Substituting residues in a minibinder against a Streptomyces LuxR-related regulator

The target is a LuxR C-terminal-related transcriptional regulator from an unclassified Streptomyces, or possibly one domain of it. Its site is mostly helical and rich in arginine, with a tyrosine exposed among the charged side chains.

Target sequence: MTSQTTALMTDRARVIIEHLARGDLRKETARILGIAESSLYREIATTCRKLDIPVRTAAAVNTALSKQLITLPPGEPVDLTKAQIDVLRLIAAGRGTSEIAAMYGIAPDTVRYHVGRIRKALGARHRAHAVALGWQRGILGPSEKPPSSSAPAAPPAG

Starting binder, 63 residues: MSILKFLIDIIEFFSPEELREAVDDYLEEEFEESNPGLSYAEFKELHASEIRMVFAKFEKNNA

Predicted starting complex, target first:
Amino acid sequence: MTSQTTALMTDRARVIIEHLARGDLRKETARILGIAESSLYREIATTCRKLDIPVRTAAAVNTALSKQLITLPPGEPVDLTKAQIDVLRLIAAGRGTSEIAAMYGIAPDTVRYHVGRIRKALGARHRAHAVALGWQRGILGPSEKPPSSSAPAAPPAG
Amino acid sequence: MSILKFLIDIIEFFSPEELREAVDDYLEEEFEESNPGLSYAEFKELHASEIRMVFAKFEKNNA
Repeated sequence: MTSQTTALMTDRARVIIEHLARGDLRKETARILGIAESSLYREIATTCRKLDIPVRTAAAVNTALSKQLITLPPGEPVDLTKAQIDVLRLIAAGRGTSEIAAMYGIAPDTVRYHVGRIRKALGARHRAHAVALGWQRGILGPSEKPPSSSAPAAPPAG
Repeated sequence: MSILKFLIDIIEFFSPEELREAVDDYLEEEFEESNPGLSYAEFKELHASEIRMVFAKFEKNNA
């Protein structure tokens, strides 16, 4: 085990990110650690700023895994479509719903629908958990290609 | 939990450019985690007065 993890993030930030990567919600993680949710947010935001990534939990989890600041055991493969993988990569890069919608020229609610389908396919409780499961199941990795320009399909009329 | 309390607790952490993004990110994450049975637009409207108070507080702090 290397001793470099503390130099890149605090022990508290690492523990928070591990909880989120395992699927615990922000409120659950804060309760488990005995801290306010605002303190949890500050730790994540400080870590993201130090790593020069967007201040989002999904980006924090992705970067922590890619830099081996946290590790997760491998999981069973799951099939996602090419479009679903592309959306998951954008989430992992810290893109928000509005950004993804603008990149594809689609409504933000359409993005939320597809994120919901990705989360269901992975068994993810939230976006950061979906990113972690993507790493565990070999969908995400250190060598990521740029996202495809193909837009995801529109959801059924609701 | 009150979105107002959370955002006010961390308001000084943001620059003006960051505040809008932070509010949007928190609302999106809260919507996703709470799964409230509303559309996102309805969820934002439910919290509209709290969101206005956060921005008003930020402007006062930066006056």

All structures and binding outcomes here are computed predictions, and none comes from an experiment. Each mutant is built on the template, meaning the best design so far, and compared with it. At the outset, the binder's first helix lies against target Y41 and its neighbors, while its acidic second helix faces target R26, R56, R112 and R127.

We begin with E28F. Binder E28, in the second helix, hydrogen bonds to target T97 and forms salt bridges with R112 and R127. The predicted interface is about as good as the template's. F28 rests against target R112, and the binder shifts, bringing its E21 to target G96 and S98. These new contacts may offset the lost charge pairs.

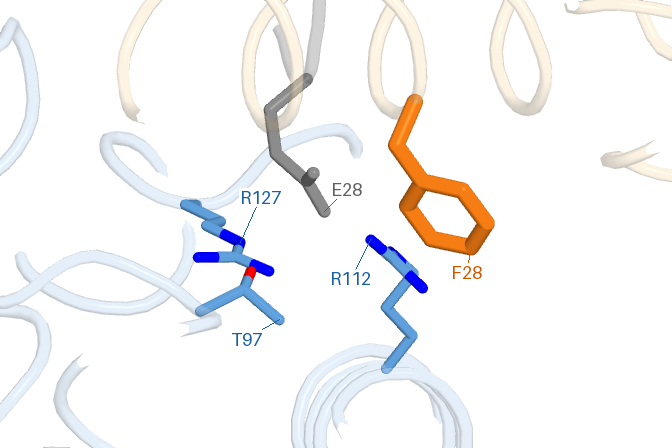
E28F near target T97, R112 and R127, with the old side chain in gray, the new one in orange and target residues in blue. Throughout, dashed lines are the polar contacts of just the one model drawn; some don't hold up in repeat predictions, and the text doesn't count them.

E30T shortens a second-helix glutamate that pairs with target R26 and K27. If this substitution were made, predicted binding would probably be much the same. T30 hydrogen bonds to target R26, so a neutral polar contact seems an adequate replacement.

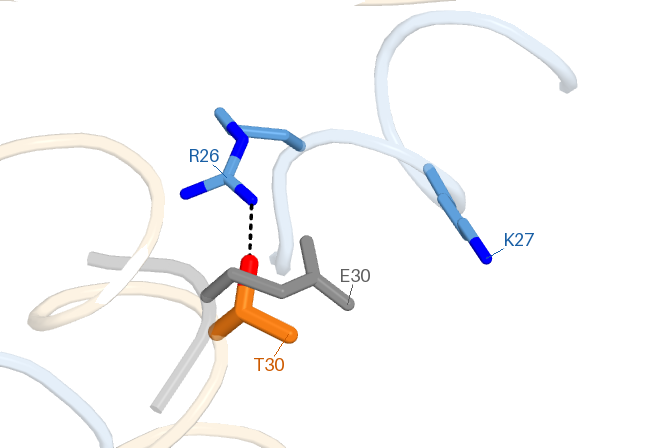
E30T beside target R26 and K27.

Y40W enlarges a ring in the binder's third helix that lies against target R112. When introduced, it has little effect on modelled binding. W40 lies against the same arginine, and its extra surface finds no new partner.

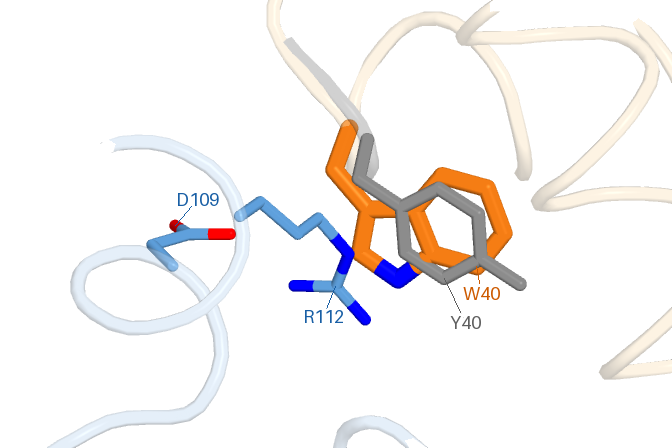
Y40W with target D109 and R112.

E28D shortens the binder glutamate that engages target T97, R112 and R127. The computed interface is likely on a par with the template's. D28 keeps all those partners and also packs against R127, though binder E29 loses its hydrogen bond to target T57. The shorter acid apparently still reaches far enough.

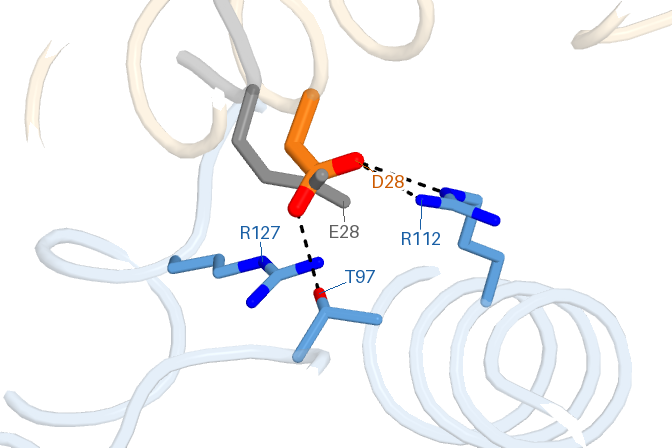
E28D among target T97, R112 and R127.

M1T changes the binder's first residue, which only grazes target K27 and E37. With it, binding is expected to be essentially unchanged. T1 makes no lasting contact, and the methionine probably had little to contribute.

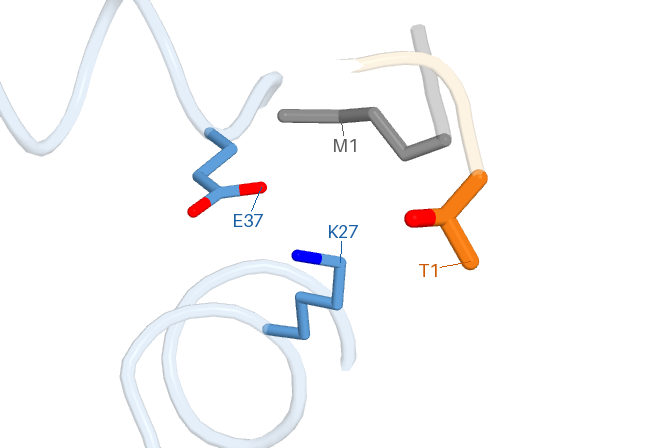
M1T near target K27 and E37.

Y40M swaps the binder ring lying on target R112 for a flexible chain. It makes no clear difference to predicted binding. M40 also rests on R112. Since tyrosine, tryptophan and methionine all serve, this contact seems not to require an aromatic ring.

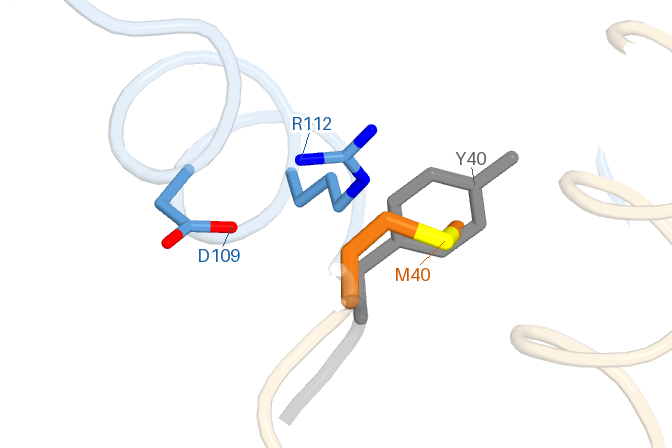
Y40M with target D109 and R112.

E30W puts a large ring in place of the binder acid paired with target R26 and K27. The modelled interface is roughly equal to the template's. W30 only brushes target R26, and binder F13 loses its backbone hydrogen bond to target R49. Together with E30T, this suggests that the salt bridges at position 30 add little.

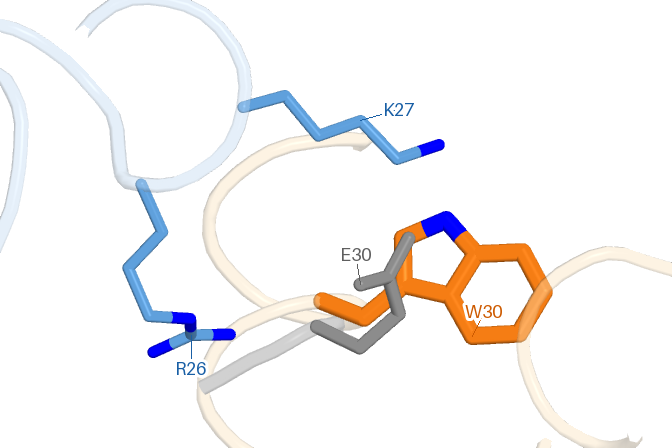
E30W beside target R26 and K27.

E12W replaces a first-helix glutamate that has no stable contact with the target. Were it made, computed binding would probably stay as it is. W12 finds no partner either, and a large side chain is unlikely to help without a surface to cover. The starting design is still the template.

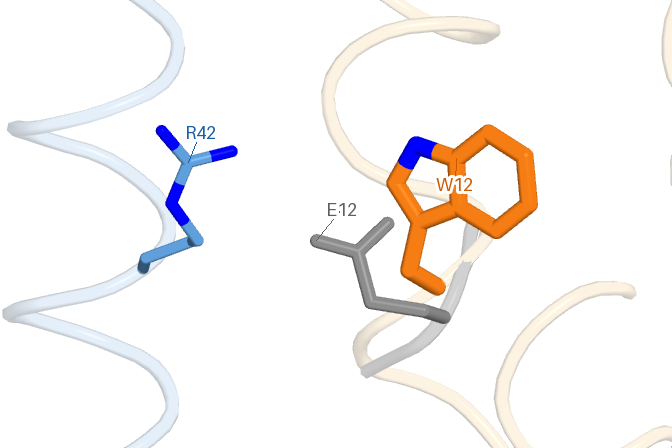
E12W near target R42.

D25K reverses the charge of a second-helix aspartate that packs and forms a salt bridge with target R56. It is predicted to impair binding. K25 still lies against R56, but now places one positive charge beside another. Trading attraction for repulsion is the likely cost, and D25 stays.

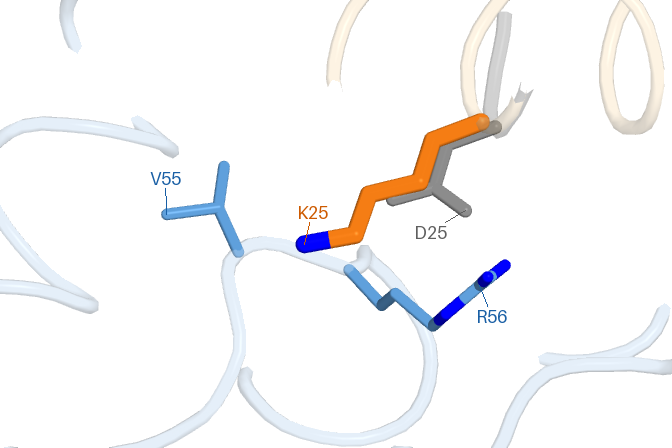
D25K next to target V55 and R56.

E21N changes a glutamate one turn earlier in that helix, with no steady target contact. The predicted interface is better than the template's. N21 hydrogen bonds to target R56 and packs against it. Binder E18 also reaches target V55, and binder A22 and Y26 meet target Y41, while hydrogen bonds to target R42 and T57 disappear. The shorter amide may let the helix sit more snugly. This mutant becomes the template.

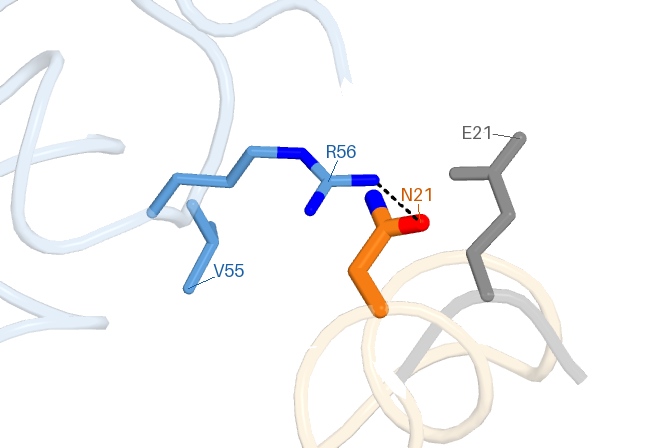
E21N next to target V55 and R56.

E28N removes the charge from the binder residue that hydrogen bonds to target T97 and pairs with R112 and R127. If it were made, predicted binding would probably change little. N28 hydrogen bonds to R112 and leans on R127, while binder D24 gains a salt bridge with target R56. These contacts may compensate, and the acid appears dispensable.

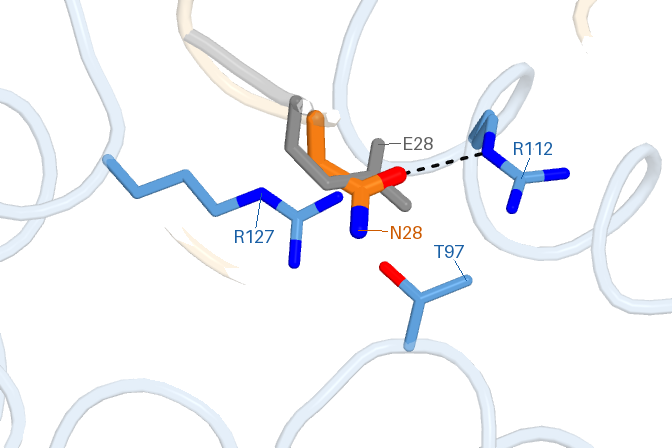
E28N among target T97, R112 and R127.

E28Y puts a phenol ring in place of that same glutamate, again facing target T97, R112 and R127. Once introduced, it weakens modelled binding. Y28 packs against both arginines, but the binder shifts, and its E32 loses a salt bridge with target R127 even as its D25 gains one. The rearrangement may be the cost. Bulk alone does not explain it, because phenylalanine was tolerated on the earlier template.

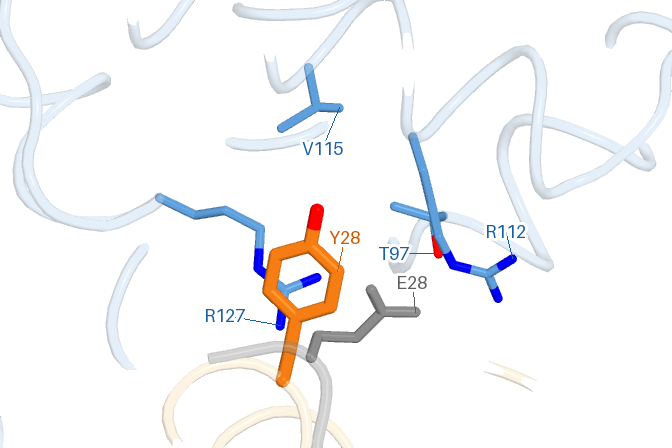
E28Y with target T97, R112, V115 and R127.

L7E puts an acid in place of a first-helix leucine that makes no lasting target contact. The computed interface is likely worse than the template's. E7 touches target S38 and other contacts reshuffle, with binder F6 leaving target E37 and binder E28 no longer packing on target R112. No single contact explains the result, though the leucine may help hold the binder's own helices together.

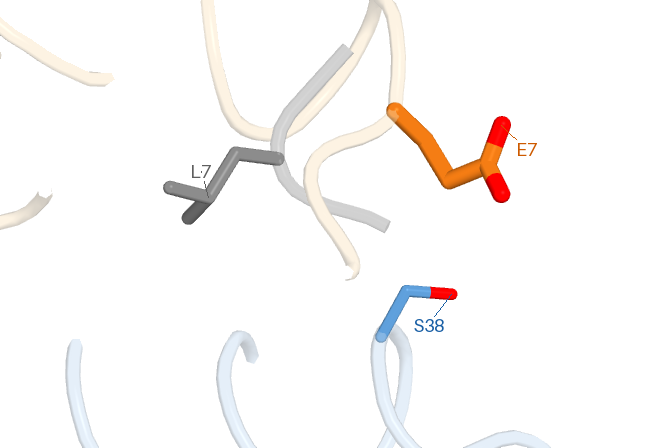
L7E near target S38, with the old binder overlaid on the new pose.

A22S adds a hydroxyl to the second-helix alanine that sits against target Y41. With this change, binding is expected to be about the same. S22 keeps the packing and adds a hydrogen bond to Y41, but other contacts lapse, including the hydrogen bond from binder N21 to target R56. The gains and losses may cancel.

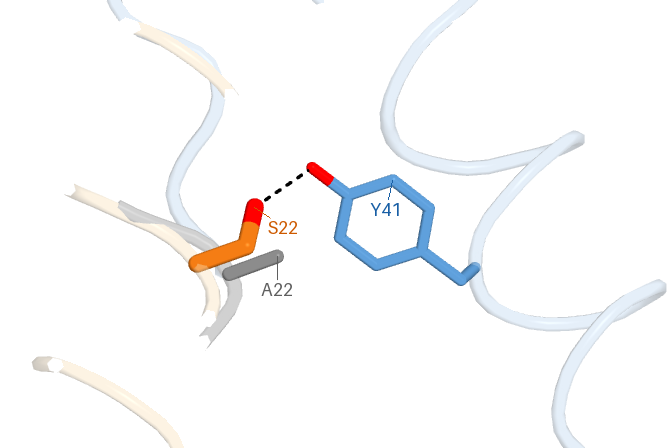
A22S against target Y41.

I10M replaces a first-helix isoleucine that rests on target S38 and Y41. It has no appreciable effect on predicted binding. M10 covers both and extends to target R42, so either hydrophobic chain seems to fit. Binder N21 loses touch with target R56 at no net cost, a hint that this contact may not be the whole benefit of E21N.

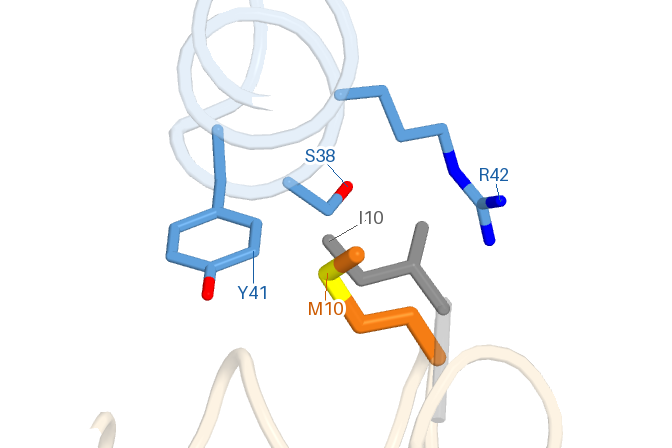
I10M against target S38, Y41 and R42.

Y26T trims a second-helix tyrosine that lies against target R26 and Y41. The modelled interface improves on the template's. T26 barely reaches target R26, binder E29 stops packing against that arginine, and binder E12 gains a salt bridge with target R42. The contacts offer no clear explanation, although the ring may have crowded the interface. The template now carries E21N+Y26T.

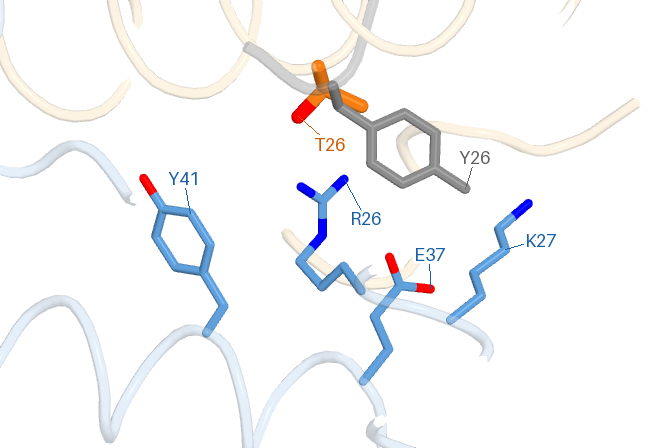
Y26T with target R26, K27, E37 and Y41.

A22F places a large ring where the binder's alanine meets target Y41. If it were made, predicted binding would probably be compromised. F22 touches target Y41, I44, A45 and V55, but binder I10 and F14 both lose their hold on Y41. The ring seems to displace its neighbors, which would explain why the small serine is tolerated here. Touching more of the target need not improve a design.

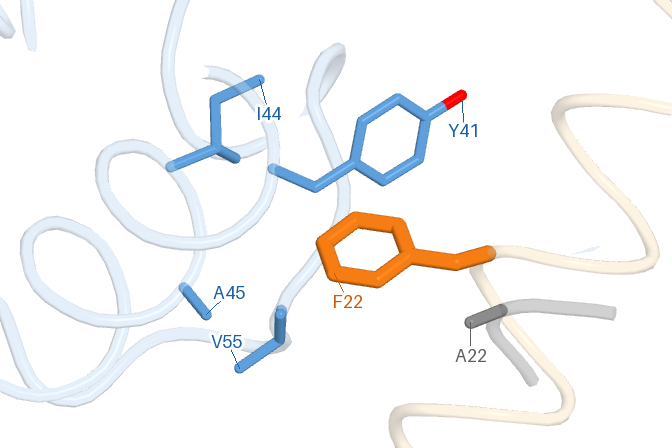
A22F with target Y41, I44, A45 and V55.

F14L shrinks a phenylalanine in the loop after the binder's first helix, where it packs against target Y41. This substitution is predicted to improve binding. L14 only skims target Y41, A45 and R49, and the salt bridge from binder E12 to target R42 disappears. The contacts do not account for the gain, but less bulk near Y41 may again ease the fit. The template becomes F14L+E21N+Y26T.

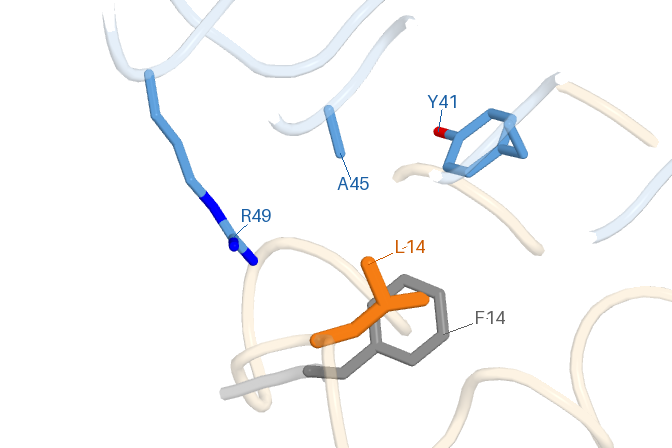
F14L near target Y41, A45 and R49.

E28R reverses the charge of the binder glutamate held by target T97, R112 and R127. The predicted interface is far worse than the template's. R28 packs against T97 and R127, but its positive charge sits close to both target arginines, and binder T26 loses a hydrogen bond to target R26. Repulsion is the likely cause, since neutral replacements here cost less or nothing.

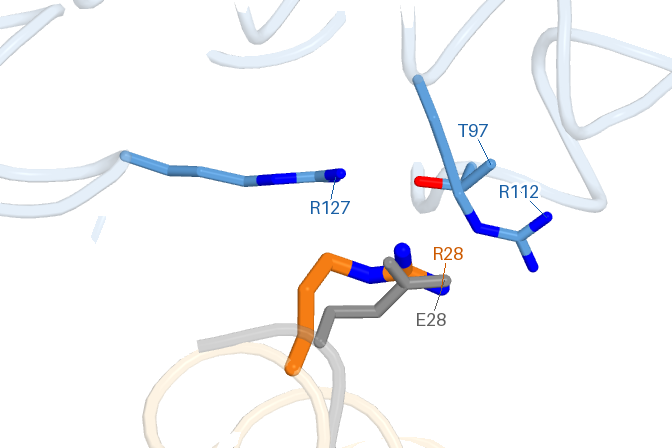
E28R among target T97, R112 and R127.

The best design overall is F14L+E21N+Y26T. Its predicted binding is far better than that of the starting design, and its interface is modelled with confidence.

Final binder: MSILKFLIDIIEFLSPEELRNAVDDTLEEEFEESNPGLSYAEFKELHASEIRMVFAKFEKNNA

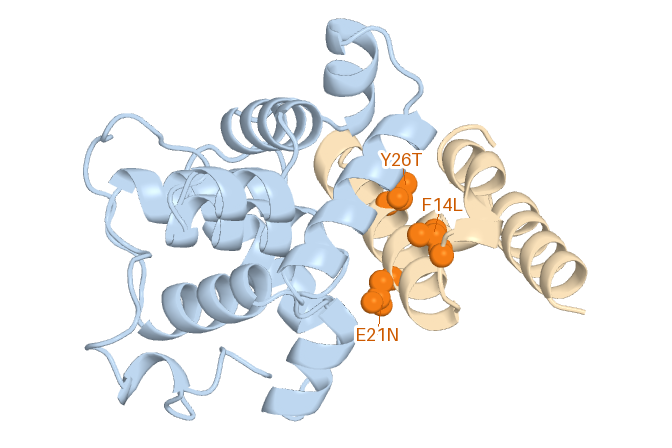
The final complex, with the target in pale blue, the binder in pale orange and the side chains that differ from the start as orange spheres.

Against this target, the predictions favor a hydrophobic face around target Y41 with an acidic helix alongside. Binder F6, I10 and A22 pack against Y41, while F13 lies on target R42, A45 and R49. Position 10 accepts isoleucine or methionine. Modest size is preferred nearby: alanine or serine at 22, leucine over phenylalanine at 14, and threonine over tyrosine at 26.

Along the acidic helix, the predictions favor asparagine at 21 and aspartate at 25, both facing target R56. Position 28, facing target R112 and R127, does equally well with glutamate, aspartate or asparagine. Binder E18, E29, E32 and E33 pair with target R49, R26, R127 and R125 respectively, though none was varied. Binder positions 1, 12, 30 and 40 tolerate the changes tried but gain nothing from them.

The predictions disfavor positive charge at binder positions 25 and 28, and most strongly at 28. They also argue against tyrosine at 28, a large ring at 22, and an acid in place of L7, even though that leucine makes no steady contact with the target.